Engineer: The surface this antibody Fv covers is mostly helical and rich in charged side chains. It belongs to a DUF2384 domain-containing protein from Sphingomonas.

The target sequence is MAPATGKPMAGKRFSRFKPAMPREEAARQGVIAGAAWSVFQDRDAVMAFLNTHRDDLGGRPLDIAIASDDGLRTVRDVLATLPV

The starting binder is VH: EVQLQESGPSLVKPSQTLSLTCSVTGDSITSDSWSWIRKFPGNKLEYMGYINRNGGATYHPSLKSRISITRDTSKNQYYLQLNSVTTEDTATYYCARGSGDYWGQGTSVTVSS VL: DIVLTQSPATLSVTPGDSVSLSCRASQSVGNVIHWYQQKSHESPRLLIKYDDDRVSGIPSRFSGSGSGTDFTLSINSVETEDFGMYFCQQDWSQPVTFGGGTKLEIK

Modelled complex:
């Protein structure tokens, strides 16, 4: 969306915020991404882990981790068991 | 309403095992994770460990050799065992739901000859 | 272990004052800082999750802010029921750790 004029304000034509994930889910996403990075140290491996369904979790690790505090801890526990 | 209640001895001798029970009502212990936390004299808190919804437990590294957290899903209870206690294990012990939104009232445990 | 250093250790105030309690982490914890209140002879009470997300039922005079390593719990216009201990907790990295606490007491 382009501004209309040399001036204003200020404002009403600012870019809109995109729809936000709930703050708790965004926070859990940050936590699990950081934890996965500390294990894999490779972006493709992190993305593969987070987005590949696991039977022991009953879903994609990312979805499980952001859905609840317990889900986050469960996925972090799985990461802790992986070979480094 | 979720409620947690600790139970167990208030006095334990050095070298013995401290065994505590947390009884949970208003929630199933298989639907969340459940923690043990202790508060030492001097107001220092230590997160001892937790048991997750599938029964796996995670422990503070300093306690790993002598701690066990287990559960009995038919009784909706989970347990703390701390082996080989010393006077440094004297504390108030709390059970809590893993998110920290519900806590038991705490049970005071003294380790003394 | 991530060490959380809370300051000041004791904060003496009059009801109606506004205060800020500091929690500093030895390394980044993202925003995975939680704040608890503990009054004498009571269990800890969760106030704030994930730095700034106030728990349902907690008065709006409590708020959290910060990022990375430097976090603040603010209490706007302290009430008599607010006196007690305040702890921060990180759950970013195992093991989960608590700060040493700040005692909020009446002047």
């Amino acid at each position: 969306m382009a501004p209309a004029t040399g001036k204003p304000m200020a404002g009403k034509r600012f870019s809109r915020f995109k729809p936000a994930m709930p703050r708790e889910e965004a926070a859990r996403q940050g936590v699990i991404a950081g934890a996965a990075w500390s294990v894999f140290q490779d972006r493709d491996a992190v993305m593969a882990f987070l987005n590949t369904h696991r039977d022991d979790l009953g879903g994609r690790p990312l979805d499980i981790a952001i859905a609840s505090d317990d889900g986050l801890r469960t996925v972090r526990d799985v990461l802790a068991t992986l070979p480094v | 309403e979720v409620q947690l209640q600790e139970s167990g001895p208030s006095l334990v001798k050095p070298s013995q095992t401290l065994s505590l029970t947390c009884s949970v009502t208003g929630d199933s212990i298989t639907s969340d994770s459940w923690s043990w936390i202790r508060k030492f004299p001097g107001n220092k808190l230590e997160y001892m460990g937790y048991i997750n919804r599938n029964g796996g437990a995670t422990y503070h590294p300093s306690l790993k050799s002598r701690i066990s957290i287990t559960r009995d899903t038919s009784k909706n209870q989970y347990y703390l065992q701390l082996n080989s206690v010393t006077t440094e294990d004297t504390a108030t012990y709390y059970c809590a739901r893993g998110s920290g939104d519900y806590w038991g009232q705490g049970t005071s445990v003294t380790v003394s000859s | 272990d991530i060490v959380l250093t809370q300051s000041p250790a004791t904060l003496s105030v009059t009801p109606g004052d506004s205060v800020s309690l500091s929690c500093r982490a030895s390394q980044s914890v993202g925003n995975v800082i939680h704040w608890y209140q503990q009054k004498s002879h009571e269990s800890p009470r969760l106030l704030i999750k994930y730095d700034d997300d106030r728990v349902s039922g907690i008065p709006s005079r409590f708020s959290g802010s910060g990022s990375g390593t430097d976090f603040t719990l603010s209490i706007n216009s302290v009430e008599t029921e607010d006196f007690g201990m305040y702890f921060c907790q990180q759950d970013w990295s195992q093991p989960v750790t608590f700060g040493g606490g700040t005692k909020l007491e009446i002047k």

Analyst: Every structure and binding outcome here is predicted, not measured. Numbering runs sequentially along each chain. Binder residues carry HC or LC, for heavy or light chain, and unlabelled residues are the target's. Each mutant is compared with the template, the best design so far.

Engineer: HC Arg53 forms a salt bridge with Asp70 and a hydrogen bond with Ser68, while LC Val32 rests against Val31. Does the binder bind better with HC R53L + LC V32I?

Analyst: No, it is predicted to bind worse. Its placement is too uncertain to read contacts from. Leucine cannot make arginine's polar bonds, but either mutation could be responsible.

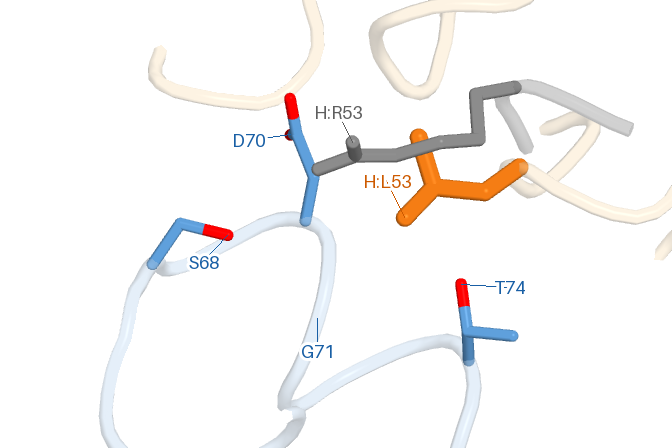
HC R53L near Ser68 and Asp70, with the old side chain gray, the new one orange and target residues blue. These views use one predicted model apiece and draw its polar contacts as dashes; a bond that most other predictions lack is treated as absent in the text.

Engineer: HC Asp32 sits near the similarly charged Asp70, and framework residue LC Lys49 pairs with Glu24 and Asp69. What would you anticipate from HC D32N + LC K49N?

Analyst: A steep predicted decline, with no reliable docking. Losing the lysine's salt bridges probably outweighs any relief of repulsion.

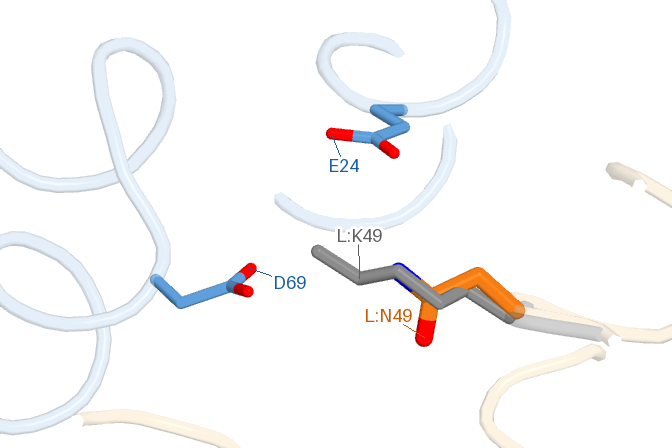
LC K49N near Glu24 and Asp69, with the mutant overlaid on the template's pose.

Engineer: LC Asp53 lies close to Glu24, another acid, and LC Gln94 grazes Arg76. What would you expect from LC D53T + LC Q94L?

Analyst: Expect roughly unchanged binding, so the template stays. LC Thr53 only brushes Arg23 and Glu24, and LC Leu94 leans on Arg76. Small gains may be offset as HC Ser33 loses a hydrogen bond to Asp70.

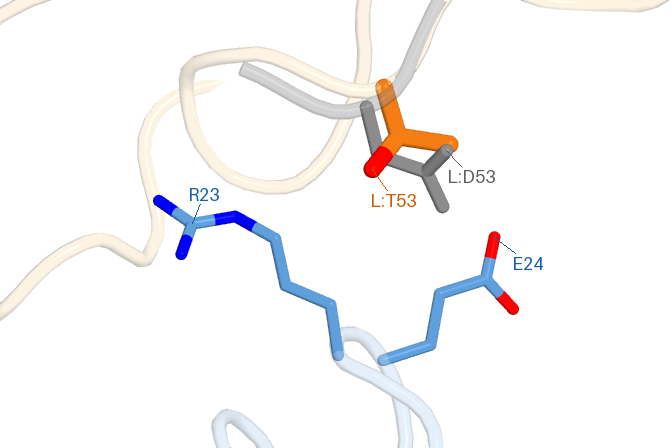
LC D53T beside Arg23 and Glu24.

Engineer: LC Asp52 has a salt bridge to Arg23, and LC Asp53 still faces Glu24. Pick the word for LC D52T + LC D53Y: stronger or weaker?

Analyst: Stronger, in the prediction, and this becomes the template. LC Thr52 gives up the salt bridge, but LC Tyr53 lies against Arg23. Replacing a repelled acid with a side chain large enough to cover nearby surface plausibly pays for that loss.

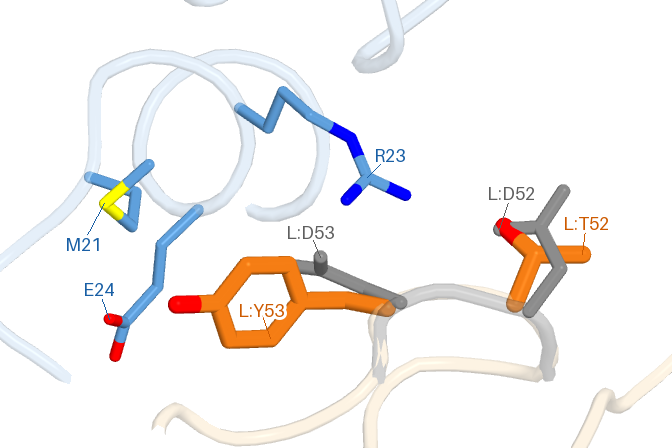
LC D52T + LC D53Y near Met21, Arg23 and Glu24, with the old binder overlaid on the new pose.

Engineer: Now LC Tyr53 contacts Arg23, and LC Gln94 has no consistent partner. I'm curious whether LC Y53I + LC Q94R holds the target more firmly.

Analyst: Yes, much more firmly in the model, and both mutations carry forward. LC Ile53 fits against Arg23 and Glu24, whose carbon stems can accommodate a nonpolar neighbour. LC Arg94 forms a salt bridge with Asp77 despite the nearby positive Arg76, and LC Thr52 gains a backbone hydrogen bond with Arg23. Both mutations may contribute.

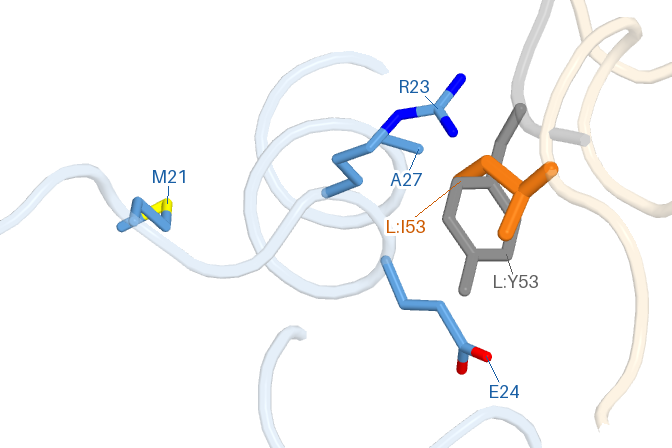
LC Y53I among Met21, Arg23, Glu24 and Ala27.

Engineer: LC Lys49 bridges Glu24 and Asp69, though it is near Arg28. LC Asp91 holds Arg76 through a salt bridge and a backbone hydrogen bond. Is binding better with LC K49Y + LC D91W?

Analyst: No, it is predicted to be far worse, with no trustworthy pose. Neutral, bulky rings cannot replace those charge pairings and may crowd the interface.

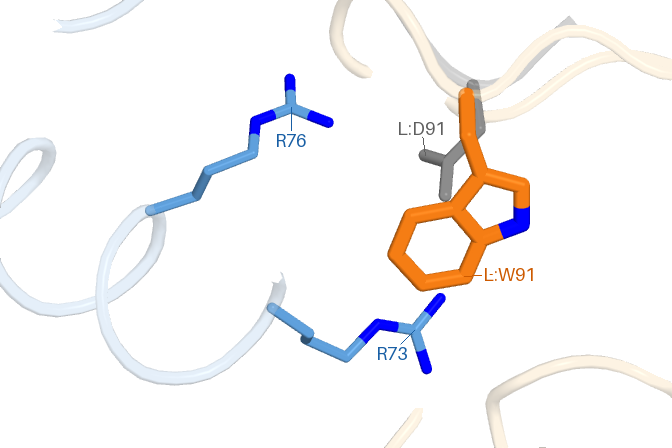
LC D91W near Arg73 and Arg76, with the mutant overlaid on the template's pose.

Engineer: HC Tyr50 lies against Arg73 and Asp77, hydrogen-bonding to the latter, and HC Ser99 touches Asp69. What do you anticipate for HC Y50R + HC S99H?

Analyst: A large computed decline. HC Arg50 pairs with Asp77 but presses its charge against Arg73, which HC His99 now contacts too. The bonds from HC Tyr47 to Arg73 and HC Asn52 to Asp77 disappear, as does LC Asp91's salt bridge. The new pairing seems to come at the cost of the surrounding network.

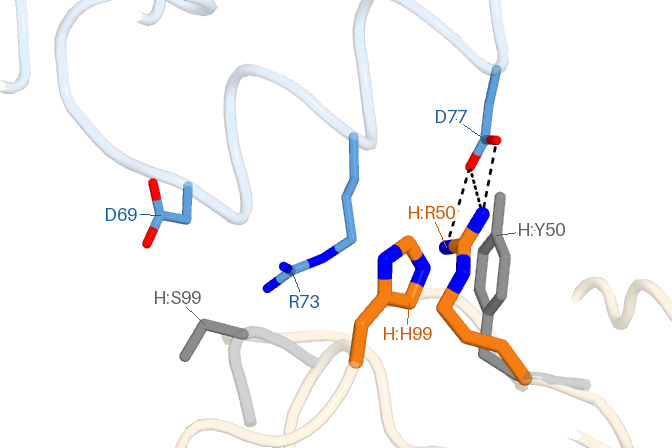
HC Y50R + HC S99H around Asp69, Arg73 and Asp77.

Engineer: HC Tyr50 still spans Arg73 and Asp77, and LC Arg94 pairs with Asp77. What would you expect from HC Y50D + LC R94K?

Analyst: Expect weaker binding, likely. HC Asp50 finds no lasting partner, and LC Lys94 hardly reaches Asp77. Aspartate lacks the ring's breadth, and lysine lacks arginine's reach and forked tip, so either could matter.

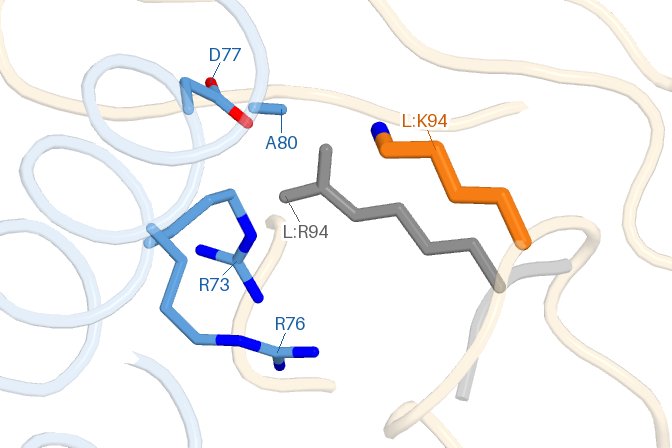
LC R94K near Arg73, Arg76, Asp77 and Ala80.

Engineer: HC Asp32 touches Asp70 despite their matching charges, and HC Arg53 forms a salt bridge to it. Is HC D32I + HC R53I stronger or weaker?

Analyst: Neither; the prediction is about equal, and the template stays. HC Ile32 rests on Asp70, HC Ile53 scarcely meets it, and HC Ser33 regains a hydrogen bond to it. Removing a repulsion and an attraction together may cancel out. The arginine appears dispensable in this combination.

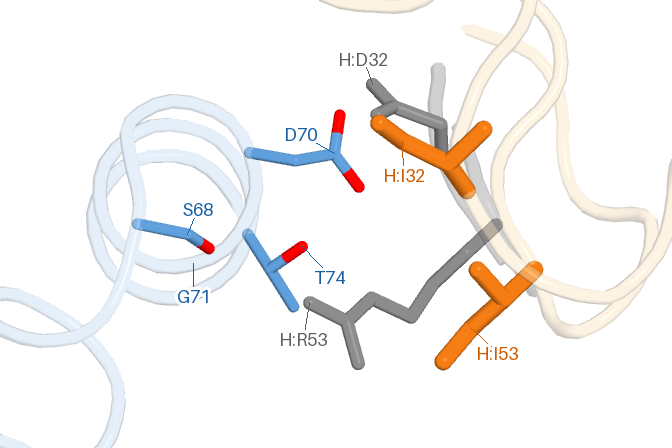
HC D32I + HC R53I near Ser68, Asp70 and Thr74.

Engineer: With HC Asp32 beside Asp70 and LC Lys49 bridging Glu24 and Asp69, would HC D32R + LC K49T grip more firmly?

Analyst: No, far less firmly, as modelled. The binder settles in a different position, where HC Arg32 hydrogen-bonds to Gln41 and LC Thr49 has no stable contact. Every mutant lacking LC Lys49 has fared badly, suggesting an anchor, though each includes another mutation.

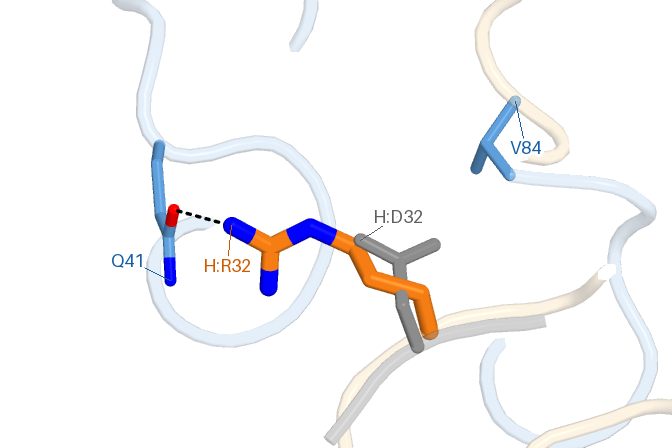
HC D32R with Gln41 and Val84, with the old binder overlaid on the new pose.

Engineer: LC Ser93 skims Arg76, and LC Arg94 pairs with Asp77. Does LC S93L + LC R94M bind better?

Analyst: No, the prediction is far worse. LC Leu93 still only skims Arg76, and LC Met94 engages nothing consistently. Methionine is long but uncharged, so the missing salt bridge is the likely cause.

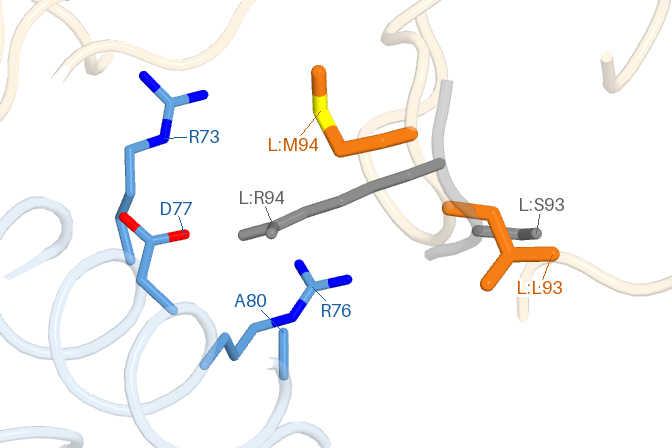
LC S93L + LC R94M near Arg73, Arg76 and Asp77.

Engineer: LC Ile53 covers Arg23 and Glu24, while LC Arg94 binds Asp77. What would you anticipate from LC I53S + LC R94Y?

Analyst: A sharp predicted decline. LC Ser53 makes only a glancing contact with Glu24, and LC Tyr94 lies on Arg76 without bridging to Asp77. LC Lys49 also loses its pairing with Glu24. Serine is probably too small to cover its patch, but the mutations' effects cannot be separated.

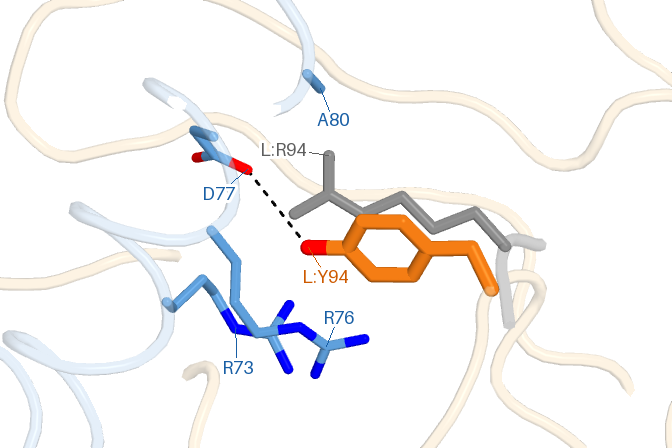
LC R94Y near Arg76, Asp77 and Ala80.

Engineer: HC Ser99 sits against Asp69, and LC Arg94 again has Asp77. What would you expect from HC S99T + LC R94L?

Analyst: Expect much weaker binding. HC Thr99 keeps the Asp69 contact, whereas LC Leu94 just brushes Arg76 and Asp77. Leucine seemed tolerable in place of glutamine, which had no salt bridge to lose, so arginine's departure is the likelier explanation.

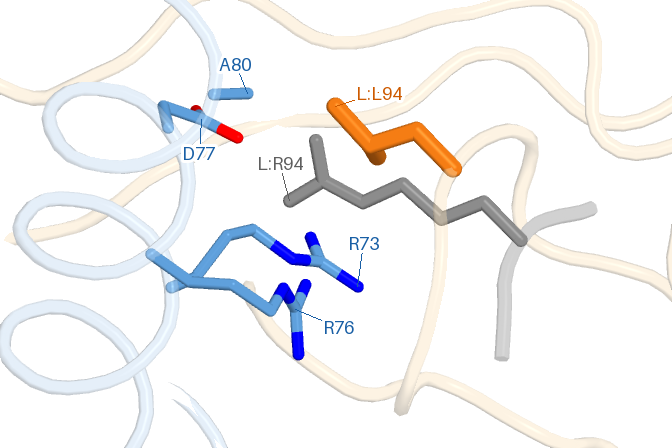
LC R94L near Arg73, Arg76 and Asp77.

Engineer: HC Tyr50 contacts Arg73 and hydrogen-bonds to Asp77, while LC Asn31 lightly touches Ala27 and Val31. Is HC Y50W + LC N31F stronger or weaker?

Analyst: Stronger, by prediction, and it becomes the template. HC Trp50 preserves the tyrosine's contacts with a broader ring that can still donate a hydrogen bond. LC Phe31 covers Ala27, Gly30 and Val31, a nonpolar patch suited to a flat ring, although LC Val32 loses Val31. HC Ser35 also bonds to Arg73, and HC Asn54 to the Asp56 backbone. Either ring, or both, could explain the gain.

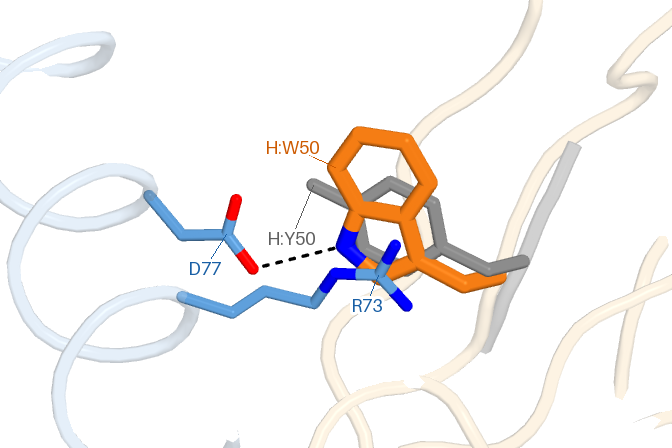
HC Y50W beside Arg73 and Asp77.

Engineer: HC Thr58 now grazes Asp77. LC Tyr50 lies over Ala27 and Arg28 and hydrogen-bonds to Asp69. Does HC T58L + LC Y50I hold the target more firmly?

Analyst: No, it is modelled to hold far less firmly. HC Leu58 meets Asp77, and LC Ile50 contacts Ala27 and Val31 but loses Arg28 and Asp69. The tyrosine probably matters because it links two target helices, though putting leucine against an acid may also hurt.

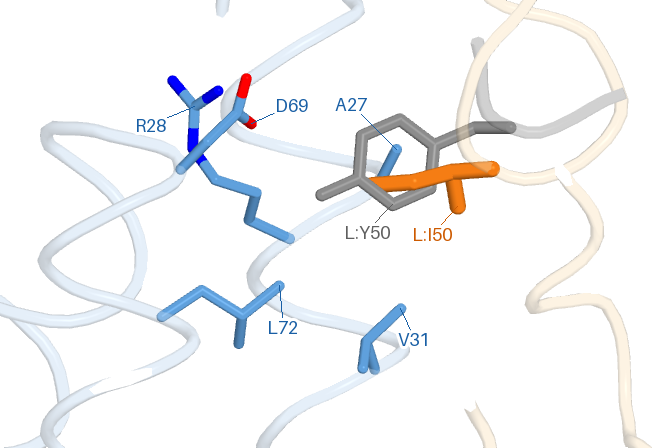
LC Y50I among Ala27, Arg28, Val31 and Asp69.

Engineer: HC Trp50 spans Arg73 and Asp77, and HC Asn54 bonds to the Asp56 backbone. Is binding better with HC W50Q + HC N54Y?

Analyst: No, it is predicted to be far worse. The binder moves, HC Gln50 hardly touches Arg73, and HC Tyr54 finds no steady partner. HC Ser35 and HC Tyr47 both lose their bonds to Arg73, hinting that a ring at HC position 50 helps organize that region.

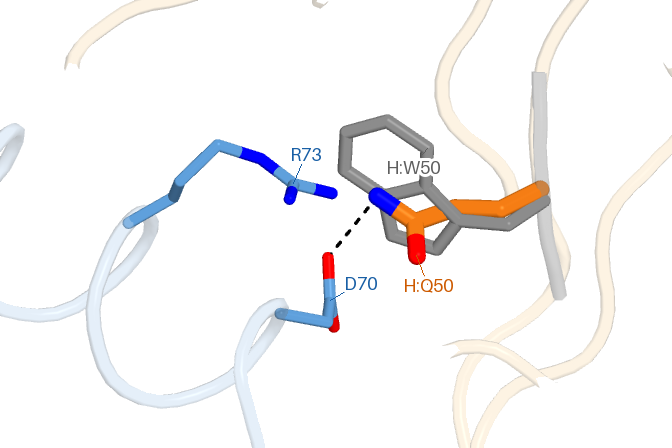
HC W50Q near Asp70 and Arg73, with the old binder overlaid on the new pose.

Engineer: HC Asp32 remains against Asp70, and LC Asp91 holds Arg76. What do you anticipate for HC D32R + LC D91I?

Analyst: A large predicted decline, without a dependable pose. Isoleucine cannot balance Arg76's charge, a plausible cause. However, HC D32R also appears in an earlier poor mutant and may share the blame.

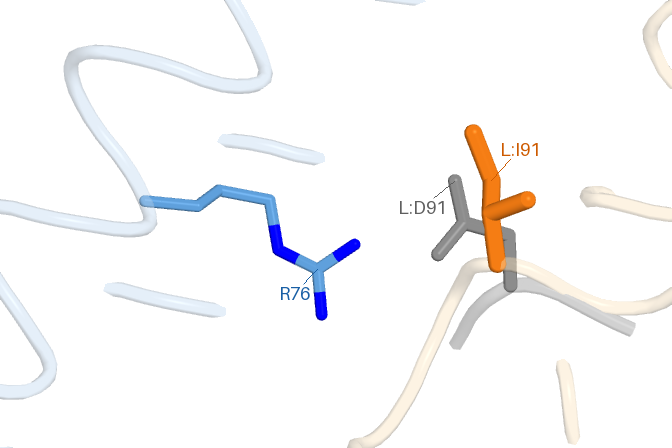
LC D91I near Arg76, with the mutant overlaid on the template's pose.

Engineer: HC Asn52 hydrogen-bonds to Asp77, which HC Thr58 touches only lightly. What would you expect from HC N52D + HC T58S?

Analyst: Expect weaker binding, likely. HC Ser58 remains marginal, while HC Asp52 sets a negative charge beside Asp77, and HC Trp50 loses its hydrogen bond there. Turning a donor into a repelling acid is the probable reason.

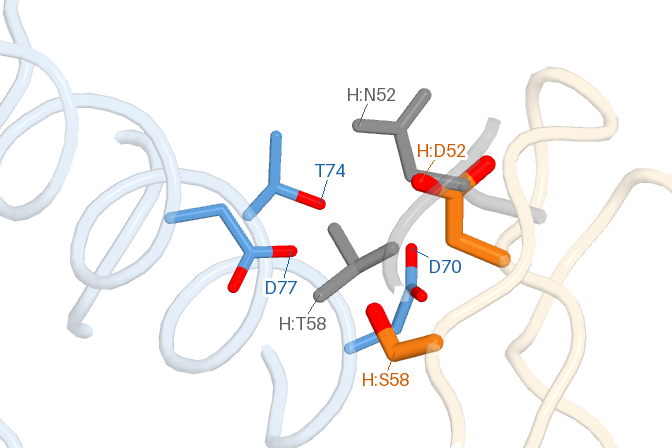
HC N52D + HC T58S near Asp70, Thr74 and Asp77.

Engineer: Which design comes out best overall?

Analyst: The template carrying HC Y50W + LC N31F + LC D52T + LC D53I + LC Q94R. It is predicted to bind far better than the starting design, and its modelled interface is confident.

Its sequence is VH: EVQLQESGPSLVKPSQTLSLTCSVTGDSITSDSWSWIRKFPGNKLEYMGWINRNGGATYHPSLKSRISITRDTSKNQYYLQLNSVTTEDTATYYCARGSGDYWGQGTSVTVSS VL: DIVLTQSPATLSVTPGDSVSLSCRASQSVGFVIHWYQQKSHESPRLLIKYDTIRVSGIPSRFSGSGSGTDFTLSINSVETEDFGMYFCQQDWSRPVTFGGGTKLEIK

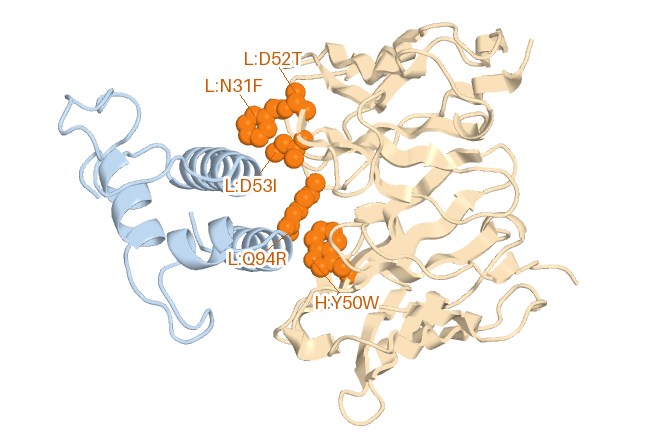
The whole final complex, with the target pale blue, the binder pale orange and side chains that differ from the start as orange spheres.

Engineer: So what does this target want from a binder?

Analyst: The predictions favor matched charges supported by broad rings, though paired mutations leave each position's share uncertain. Around Arg73, Arg76 and Asp77, they favor tryptophan or tyrosine at HC 50, a neutral hydrogen-bond donor at HC 52, aspartate at LC 91 and arginine at LC 94. Across Glu24, Arg28 and Asp69, they favor lysine at LC 49 beside tyrosine at LC 50. Nonpolar cover also suits this surface: isoleucine at LC 53 against Arg23 and Glu24, next to threonine at LC 52, and phenylalanine at LC 31 over Ala27, Gly30 and Val31.

They disfavor neutralizing LC 49, 91 or 94, replacing the ring at position 50 of either chain, and adding an acid beside Asp77. A new salt bridge is no guarantee of better predicted binding if it disrupts the bonds around it.